# Antibody mutations against a RelE/ParE family toxin: worked steps

The target is a type II toxin-antitoxin system RelE/ParE family toxin from unclassified Candidatus Omnitrophota.

Target sequence: MSYDIRYPTPRLKKYFDEFLQKSILHKNQRKKIVDEVDALRSTPRPFHKKGFTEIKPPMPASYHLAEYRLRIGDYRVLYNVDDKQKIVWILDIRIRAEKTYK

Starting antibody Fv, heavy-chain (VH) and light-chain (VL), each chain numbered sequentially: VH: EVQLVESGGGLVKPGGSLRLSCAASGFTLSSSFMNWVRQAPGKGLEWVGRINSARYGFPTDYAAPVKGRFTISRDDSKNTLYLQMNSLKSEDTAVYYCTTVGMSDDETELLGYWGQGTLVTVSS VL: QSVLTQPPSVSGAPGQRVTISCTGSSSYILMPFPGYWYQQLPGTAPKLIIYGSNNRASGVPDRFSASKSGPSASLAITGLQAEDEADYYCQSYYTFGDVRTVFGTGTKVTVL

A model of the two together, with the target as the first chain:
Amino acid sequence: MSYDIRYPTPRLKKYFDEFLQKSILHKNQRKKIVDEVDALRSTPRPFHKKGFTEIKPPMPASYHLAEYRLRIGDYRVLYNVDDKQKIVWILDIRIRAEKTYK
Amino acid sequence: EVQLVESGGGLVKPGGSLRLSCAASGFTLSSSFMNWVRQAPGKGLEWVGRINSARYGFPTDYAAPVKGRFTISRDDSKNTLYLQMNSLKSEDTAVYYCTTVGMSDDETELLGYWGQGTLVTVSS
Amino acid sequence: QSVLTQPPSVSGAPGQRVTISCTGSSSYILMPFPGYWYQQLPGTAPKLIIYGSNNRASGVPDRFSASKSGPSASLAITGLQAEDEADYYCQSYYTFGDVRTVFGTGTKVTVL
Repeated sequence: MSYDIRYPTPRLKKYFDEFLQKSILHKNQRKKIVDEVDALRSTPRPFHKKGFTEIKPPMPASYHLAEYRLRIGDYRVLYNVDDKQKIVWILDIRIRAEKTYK
Repeated sequence: EVQLVESGGGLVKPGGSLRLSCAASGFTLSSSFMNWVRQAPGKGLEWVGRINSARYGFPTDYAAPVKGRFTISRDDSKNTLYLQMNSLKSEDTAVYYCTTVGMSDDETELLGYWGQGTLVTVSS
Repeated sequence: QSVLTQPPSVSGAPGQRVTISCTGSSSYILMPFPGYWYQQLPGTAPKLIIYGSNNRASGVPDRFSASKSGPSASLAITGLQAEDEADYYCQSYYTFGDVRTVFGTGTKVTVL
């Protein structure tokens, strides 16, 4: 409830929505990713989740460095948190085997 | 070793056109988002535009003063970035740099590389 | 337009600490604080010195550091040396229908 989920541009948001629709075979997997991203509104740094990682040093994403990663099955959500503005910036959604790197 | 080499600068009359090139080596251009940044003589850095990576379909964004006149493109077979500059004005006179925030399909590249720049002079 | 404002100049004697502020306009939604700092020596291209929160680029001495406080970020140079005399720029992003890159106004560091 306290953080807003934002994407750098409407075009990038549309790209991620299409990626989820085209790349994920099962409706339940898509819903799980959407629900886990939405949960960042109340818990932007879910330290107790096994899939949560603070990336050090930050890794490149769509156009900015990502400081956080959340694993959801075979997928990774790369994001940043702005505590002053209460914004979670979703920078990328990737398949682990090919694009997640440190 | 990452290198960026700009070329194509020169003297051009107002209203003219010029095409700048940025030859990249040491990383795969298509996996990176790339910027053009300019610096007028004695002035600060000014962002010109950006082209994002192949993953997102190479979307471009431009600073307001150049939107509609400048176009960023790339030729991945030559690992080269371009800046097409049309309807040039005296206020476009600057050293033009290409810079990178890089990510490759094989590995993530740390960003911050700059070329040495190429001078564009628009003189009436 | 959104602007990242820096002081035009700062100066210090060798060995001293100087800081350079970088403050964003409130007119647009800024993405994360300016997390990038560039050094430009006279007659050369800029080079990245700090990225992310406080990560030094390769080869950058540990006397360079960055911090953030509210709507501002700052670069600190401790143990100031003659070779630190340069122009310094912060850089961030902002959104106004699209995402734009913005550089700070630039700060000349003078070593006395």

Every structure, gain, loss and null result below is computed, not measured, and whether any of these designs really binds is unknown.

Step 1. The mutation is S to D at position 104 of the heavy-chain, in CDR-H3. The variant is predicted to bind more tightly than the starting design and becomes the baseline. S104 has no steady contact with the target. D104 forms a salt bridge with the target's R94, though it also lies near the target's D92, a like charge. Two light-chain contacts disappear: Y93 with the target's Y63, and V99 with its T9. The new charge pairing probably outweighs these losses.

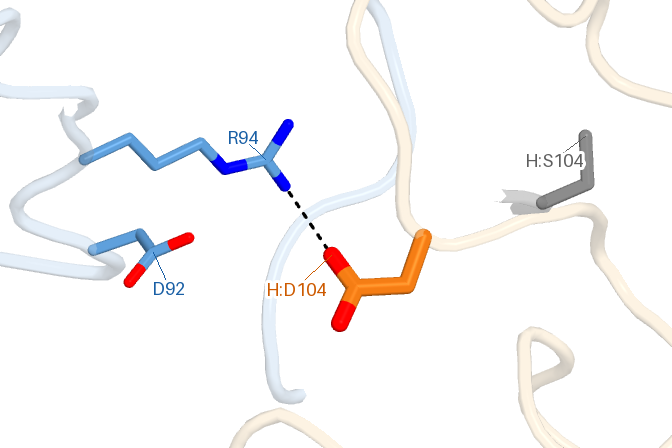
Heavy-chain S104D, with the old side chain in gray, the new one in orange and the target's D92 and R94 in blue; the old binder is laid onto the new pose. Throughout, dashed lines are the polar contacts of just the one model drawn; the text counts only contacts that most of the models share.

Step 2. The mutation is P to L at position 34 of the light-chain, in CDR-L1. The variant ranks much worse, so the baseline stays. P34 itself makes no steady contact with the target, and the model finds no reliable placement for L34. Contacts therefore don't explain the drop. Proline is more rigid than leucine, so P34 may matter for the shape of its loop.

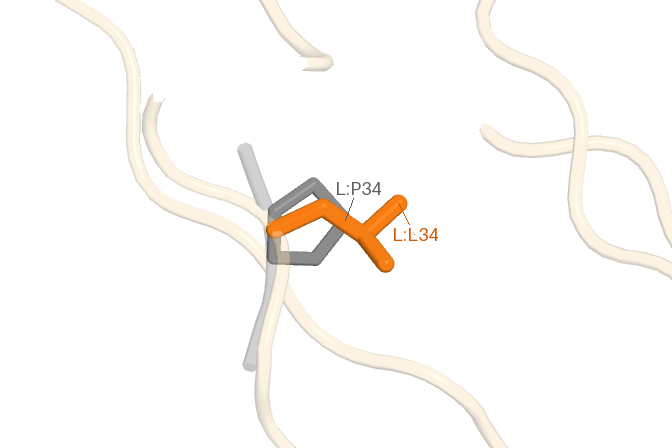
Light-chain P34L, the variant laid onto the earlier design's pose; no target residue is close enough to be drawn.

Step 3. The mutation is F to H at position 33 of the light-chain, next door in CDR-L1. The modelled interface deteriorates badly, and the baseline is kept. F33 has no steady target contact to lose, and H33 comes without a trustworthy pose. Histidine is smaller and more polar than phenylalanine, so one plausible reading is that the loop relies on a large, greasy side chain here.

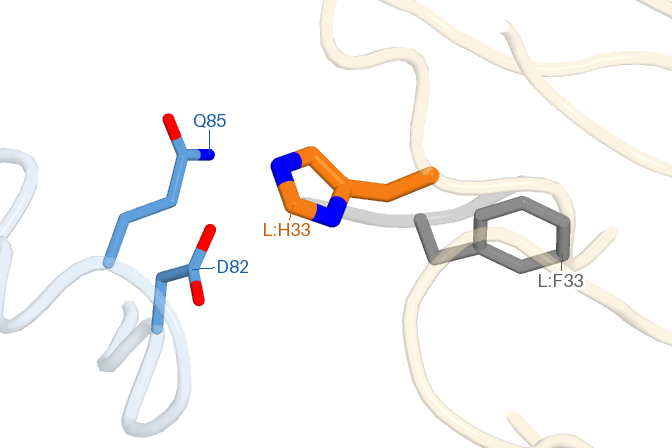
Light-chain F33H, the variant laid onto the earlier design's pose, with the target's D82 and Q85.

Step 4. The mutation is D to N at position 106 of the heavy-chain, in CDR-H3. The predicted effect is neutral, and the baseline is unchanged. D106 forms salt bridges with the target's R76 and R94; N106 has no steady contact with the target at all. Losing two charge pairings at no predicted cost suggests that they add little here. Asparagine is close to aspartate in size and is still polar, which may be enough.

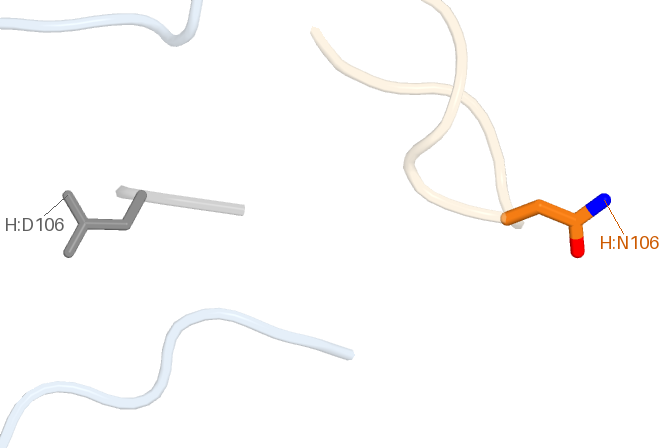
Heavy-chain D106N, the old binder laid onto the new pose; no target residue is close enough to be drawn.

Step 5. The mutation is R to K at position 55 of the heavy-chain, in CDR-H2. The predicted effect is strongly negative, and the baseline stands. R55 is a busy residue: it forms a salt bridge with the target's D92, its backbone hydrogen-bonds to the target's Y15, and it lies against the target's R94 despite the like charge. K55 has no dependable pose. Since lysine is also positive, charge alone is apparently not enough; arginine's larger, flatter end group may matter.

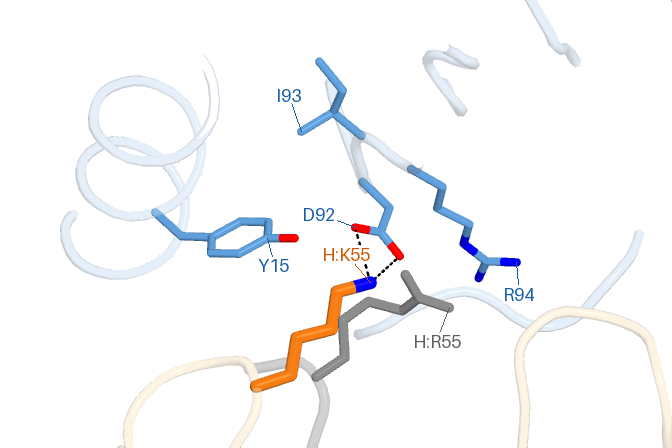
Heavy-chain R55K, with the target's Y15, D92, I93 and R94.

Step 6. The mutation is R to E at the same heavy-chain position, 55. This variant, too, is predicted to bind far more weakly, and R55 remains in the baseline. The contacts at stake are those of step 5, and again the model cannot place the new side chain with confidence. Glutamate reverses the charge, so the salt bridge with the target's D92 becomes impossible and repulsion is the likelier result.

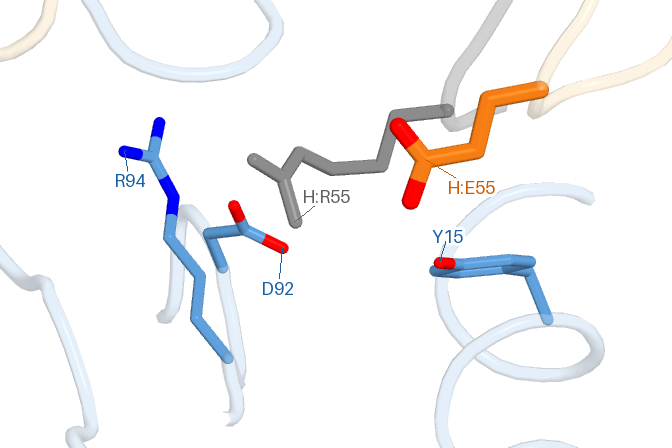
Heavy-chain R55E, the variant laid onto the earlier design's pose, with the target's Y15, D92 and R94.

Step 7. The mutation is D to E at position 106 of the heavy-chain, the CDR-H3 site of step 4. It underperforms the baseline in silico by a wide margin and is dropped. D106 pairs with the target's R76 and R94, and glutamate could in principle do the same, yet E106 gets no reliable pose. The charge is kept and the side chain is longer, so size is the likelier problem.

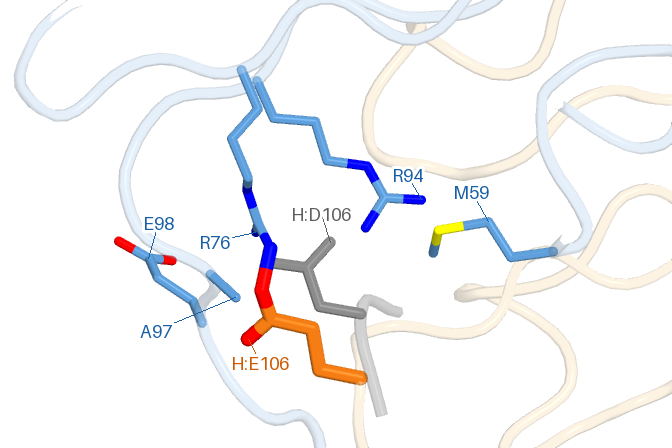
Heavy-chain D106E, with the target's M59, R76, R94, A97 and E98.

Step 8. The mutation is G to R at position 52 of the light-chain, in CDR-L2. The variant ranks worse, and the baseline is retained. G52 makes only marginal contact with the target's P58 and L65. R52 ends up near the target's R69, where two positive charges should repel. The whole pose also shifts, however, so the loss cannot be pinned on that one clash of charges.

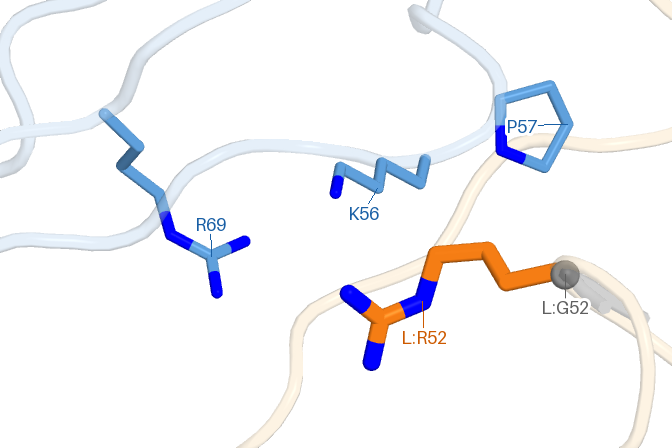
Light-chain G52R, the old binder laid onto the new pose, with the target's K56, P57 and R69.

Step 9. The mutation is D to I at position 98 of the light-chain, in CDR-L3. The modelled interface deteriorates sharply, so D98 stays in the baseline. D98 only grazes the target's T9, and I98 has no pose worth interpreting. So slight a contact doesn't account for so large a drop. The swap replaces a charged side chain with a greasy one, but the model doesn't show why that hurts.

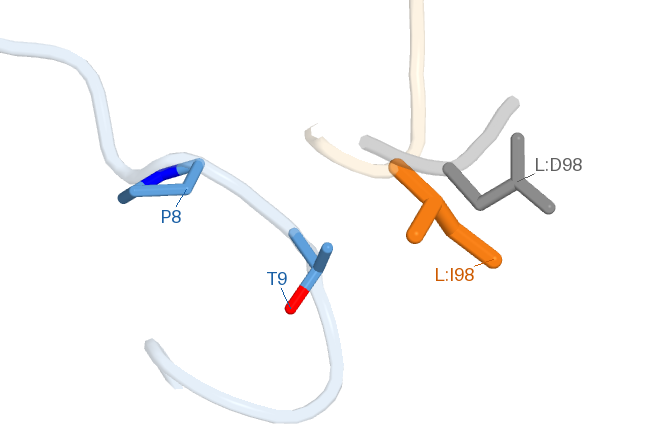
Light-chain D98I, the variant laid onto the earlier design's pose, with the target's P8 and T9.

Step 10. The mutation is D to E at position 104 of the heavy-chain, the residue introduced in step 1. The variant is predicted to bind much more weakly, and D104 is kept. D104 has its salt bridge with the target's R94 and its like-charged neighbor D92, also on the target. E104 carries the same charge on a longer side chain, but the model offers no confident placement. The tolerance for length seems narrow here.

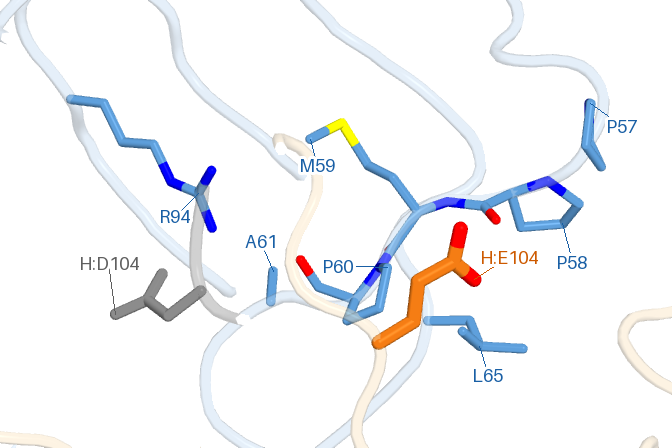
Heavy-chain D104E, the variant laid onto the earlier design's pose, with the target's P57, P58, M59, P60, A61, L65 and R94.

Step 11. The mutation is F to M at position 33 of the light-chain, the CDR-L1 site of step 3. It ranks worse than the baseline, though the drop is smaller than histidine's. As before, F33 has no steady target contact, and the replacement lacks a reliable pose. Methionine is greasy but has no ring. The pair of results fits a position that prefers a large nonpolar side chain, probably to support the loop.

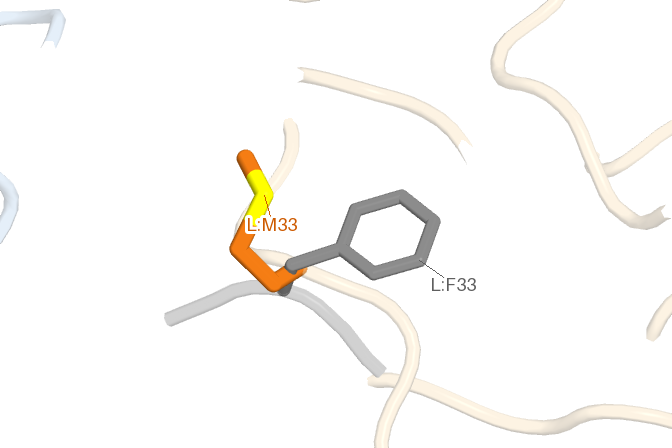
Light-chain F33M, the variant laid onto the earlier design's pose; no target residue is close enough to be drawn.

Step 12. The mutation is D to A at position 106 of the heavy-chain. The predicted effect is strongly negative, and the baseline holds. Alanine cannot form the salt bridges that D106 makes with the target's R76 and R94, and A106 has no confident pose. Asparagine loses those bridges too, without penalty, so the missing charge is not a sufficient reason. Alanine is both smaller and nonpolar, and either change could be to blame.

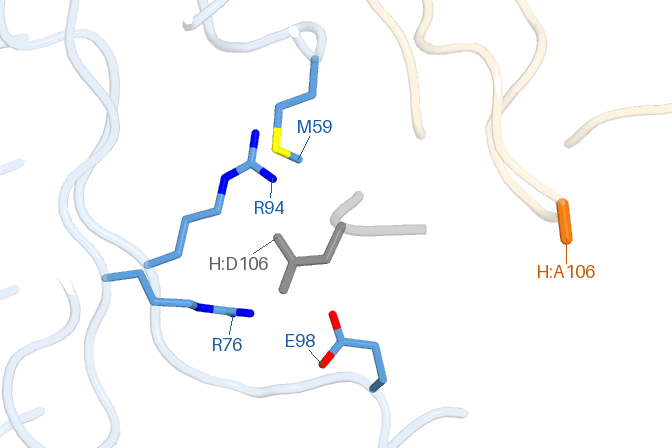
Heavy-chain D106A, the variant laid onto the earlier design's pose, with the target's M59, R76, R94 and E98.

Step 13. The mutation is N to K at position 52 of the heavy-chain, in CDR-H2. It performs far worse in silico, and N52 stays. The side chain of N52 hydrogen-bonds to the backbone of the target's S62. K52 is longer and positively charged, and the model cannot settle it. Losing a compact polar group at this spot is a likely cause.

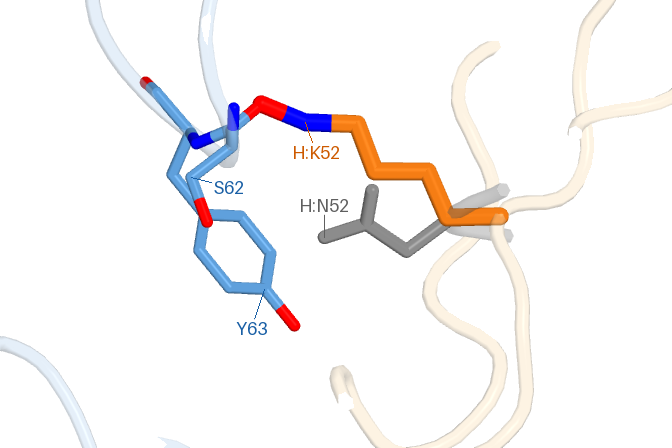
Heavy-chain N52K, with the target's S62 and Y63.

Step 14. The mutation is M to Y at position 103 of the heavy-chain, in CDR-H3. It is predicted to bind about as well as the baseline, which is left as it is. M103 has only a light contact with the target's P60. Y103 does much more: it lies against the target's P57, P58, M59 and P60, and its side chain hydrogen-bonds to the backbone of P57 and P58. The contacts suggest a gain that the prediction doesn't show, and nothing in the model explains why.

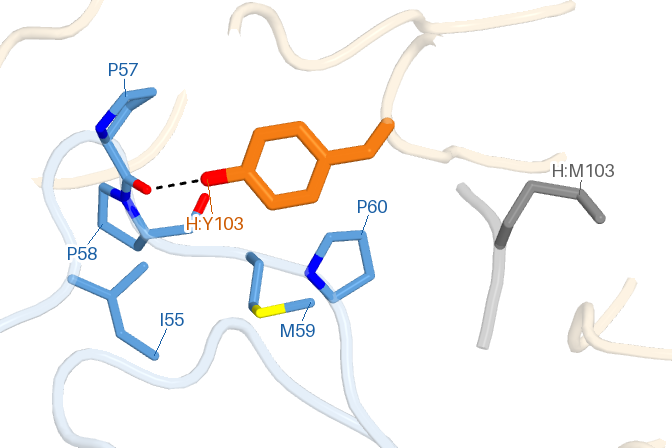
Heavy-chain M103Y, the old binder laid onto the new pose, with the target's I55, P57, P58, M59 and P60.

Step 15. The mutation is Y to W at position 51 of the light-chain, a framework residue. The modelled interface becomes far worse, and Y51 is kept. Y51 rests against the target's P57 and L65; W51 has no dependable pose. Tryptophan is also aromatic but bulkier, so the space here may be too tight for it.

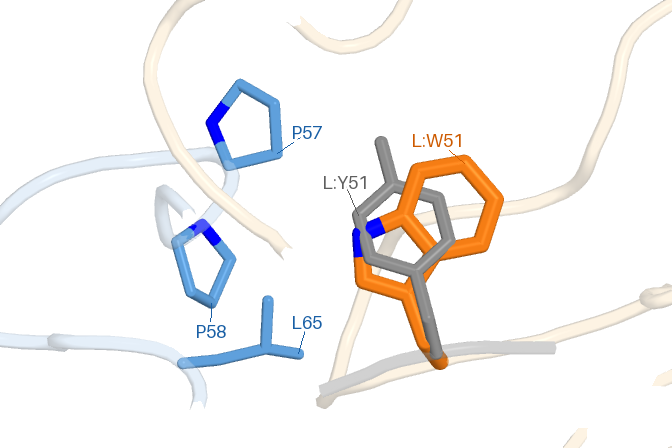
Light-chain Y51W, the variant laid onto the earlier design's pose, with the target's P57, P58 and L65.

Step 16. The mutation is N to Y at position 55 of the light-chain, in CDR-L2. It outperforms the baseline in silico by a large margin and replaces it. N55 touches the target's P57; Y55 covers both P57 and P58. Elsewhere, heavy-chain M103 gains contact with the target's M59. Aromatic rings generally sit well against prolines, which probably accounts for part of the gain.

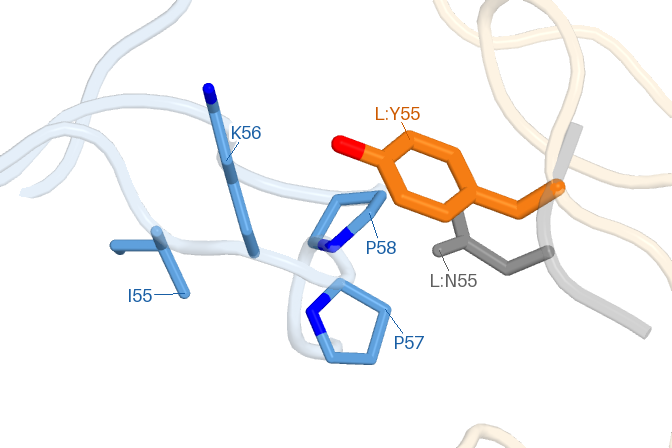
Light-chain N55Y, with the target's I55, K56, P57 and P58.

Step 17. The mutation is S to K at position 53 of the light-chain, also in CDR-L2. The variant ranks better and becomes the new baseline. Both S53 and K53 make only slight contact with the target's E67. Lysine's positive charge should suit that negative residue, but no salt bridge appears, so this reason is tentative. Light-chain L30 also gains contact with the target's H64.

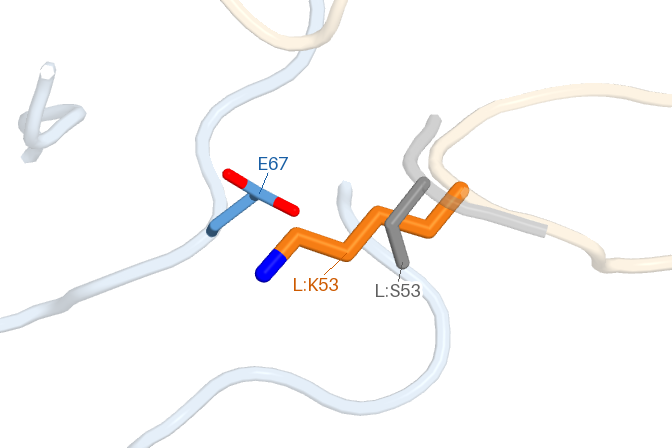
Light-chain S53K, with the target's E67.

The best design overall is therefore the one from step 17, carrying heavy-chain S104D and light-chain N55Y and S53K. It is predicted to bind far more tightly than the starting design, with a confidently modelled interface.

Final design, heavy-chain and light-chain: VH: EVQLVESGGGLVKPGGSLRLSCAASGFTLSSSFMNWVRQAPGKGLEWVGRINSARYGFPTDYAAPVKGRFTISRDDSKNTLYLQMNSLKSEDTAVYYCTTVGMDDDETELLGYWGQGTLVTVSS VL: QSVLTQPPSVSGAPGQRVTISCTGSSSYILMPFPGYWYQQLPGTAPKLIIYGKNYRASGVPDRFSASKSGPSASLAITGLQAEDEADYYCQSYYTFGDVRTVFGTGTKVTVL

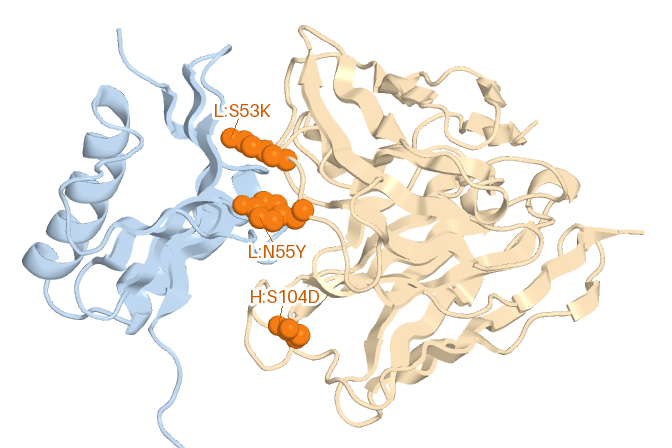
The whole final complex, with the target in pale blue, the binder in pale orange and the side chains that differ from the start as orange spheres.

What does this target want from a binder? The predictions favor three groups of contacts. The first is in heavy-chain CDR-H2, where R55 meets the target's D92 and N52 meets the backbone of S62. Position 55 wants arginine specifically, as neither lysine nor glutamate replaces it; position 52 wants a compact polar side chain rather than lysine. Y56 also touches several target residues, including D92, but is never varied.

The second is the target's proline-rich loop, P57 to P60. Aromatic side chains suit it at light-chain 51 and 55, though tryptophan fails at 51. At heavy-chain 103, methionine and tyrosine are predicted to do equally well, so more contact is not always more affinity.

The third is the target's charged patch around R94. At heavy-chain 104, aspartate beats both serine and glutamate, although its salt bridge is not among the steady contacts of the final model. At 106, aspartate and asparagine are equivalent, while glutamate and alanine are much worse. Short, polar side chains are the safer choice at both positions.

Finally, the predictions advise against disturbing light-chain F33, P34 and D98, which touch the target little or not at all yet tolerate none of the replacements tried, and against arginine at light-chain 52. Lysine at light-chain 53 is favored, but for reasons the contacts only partly show.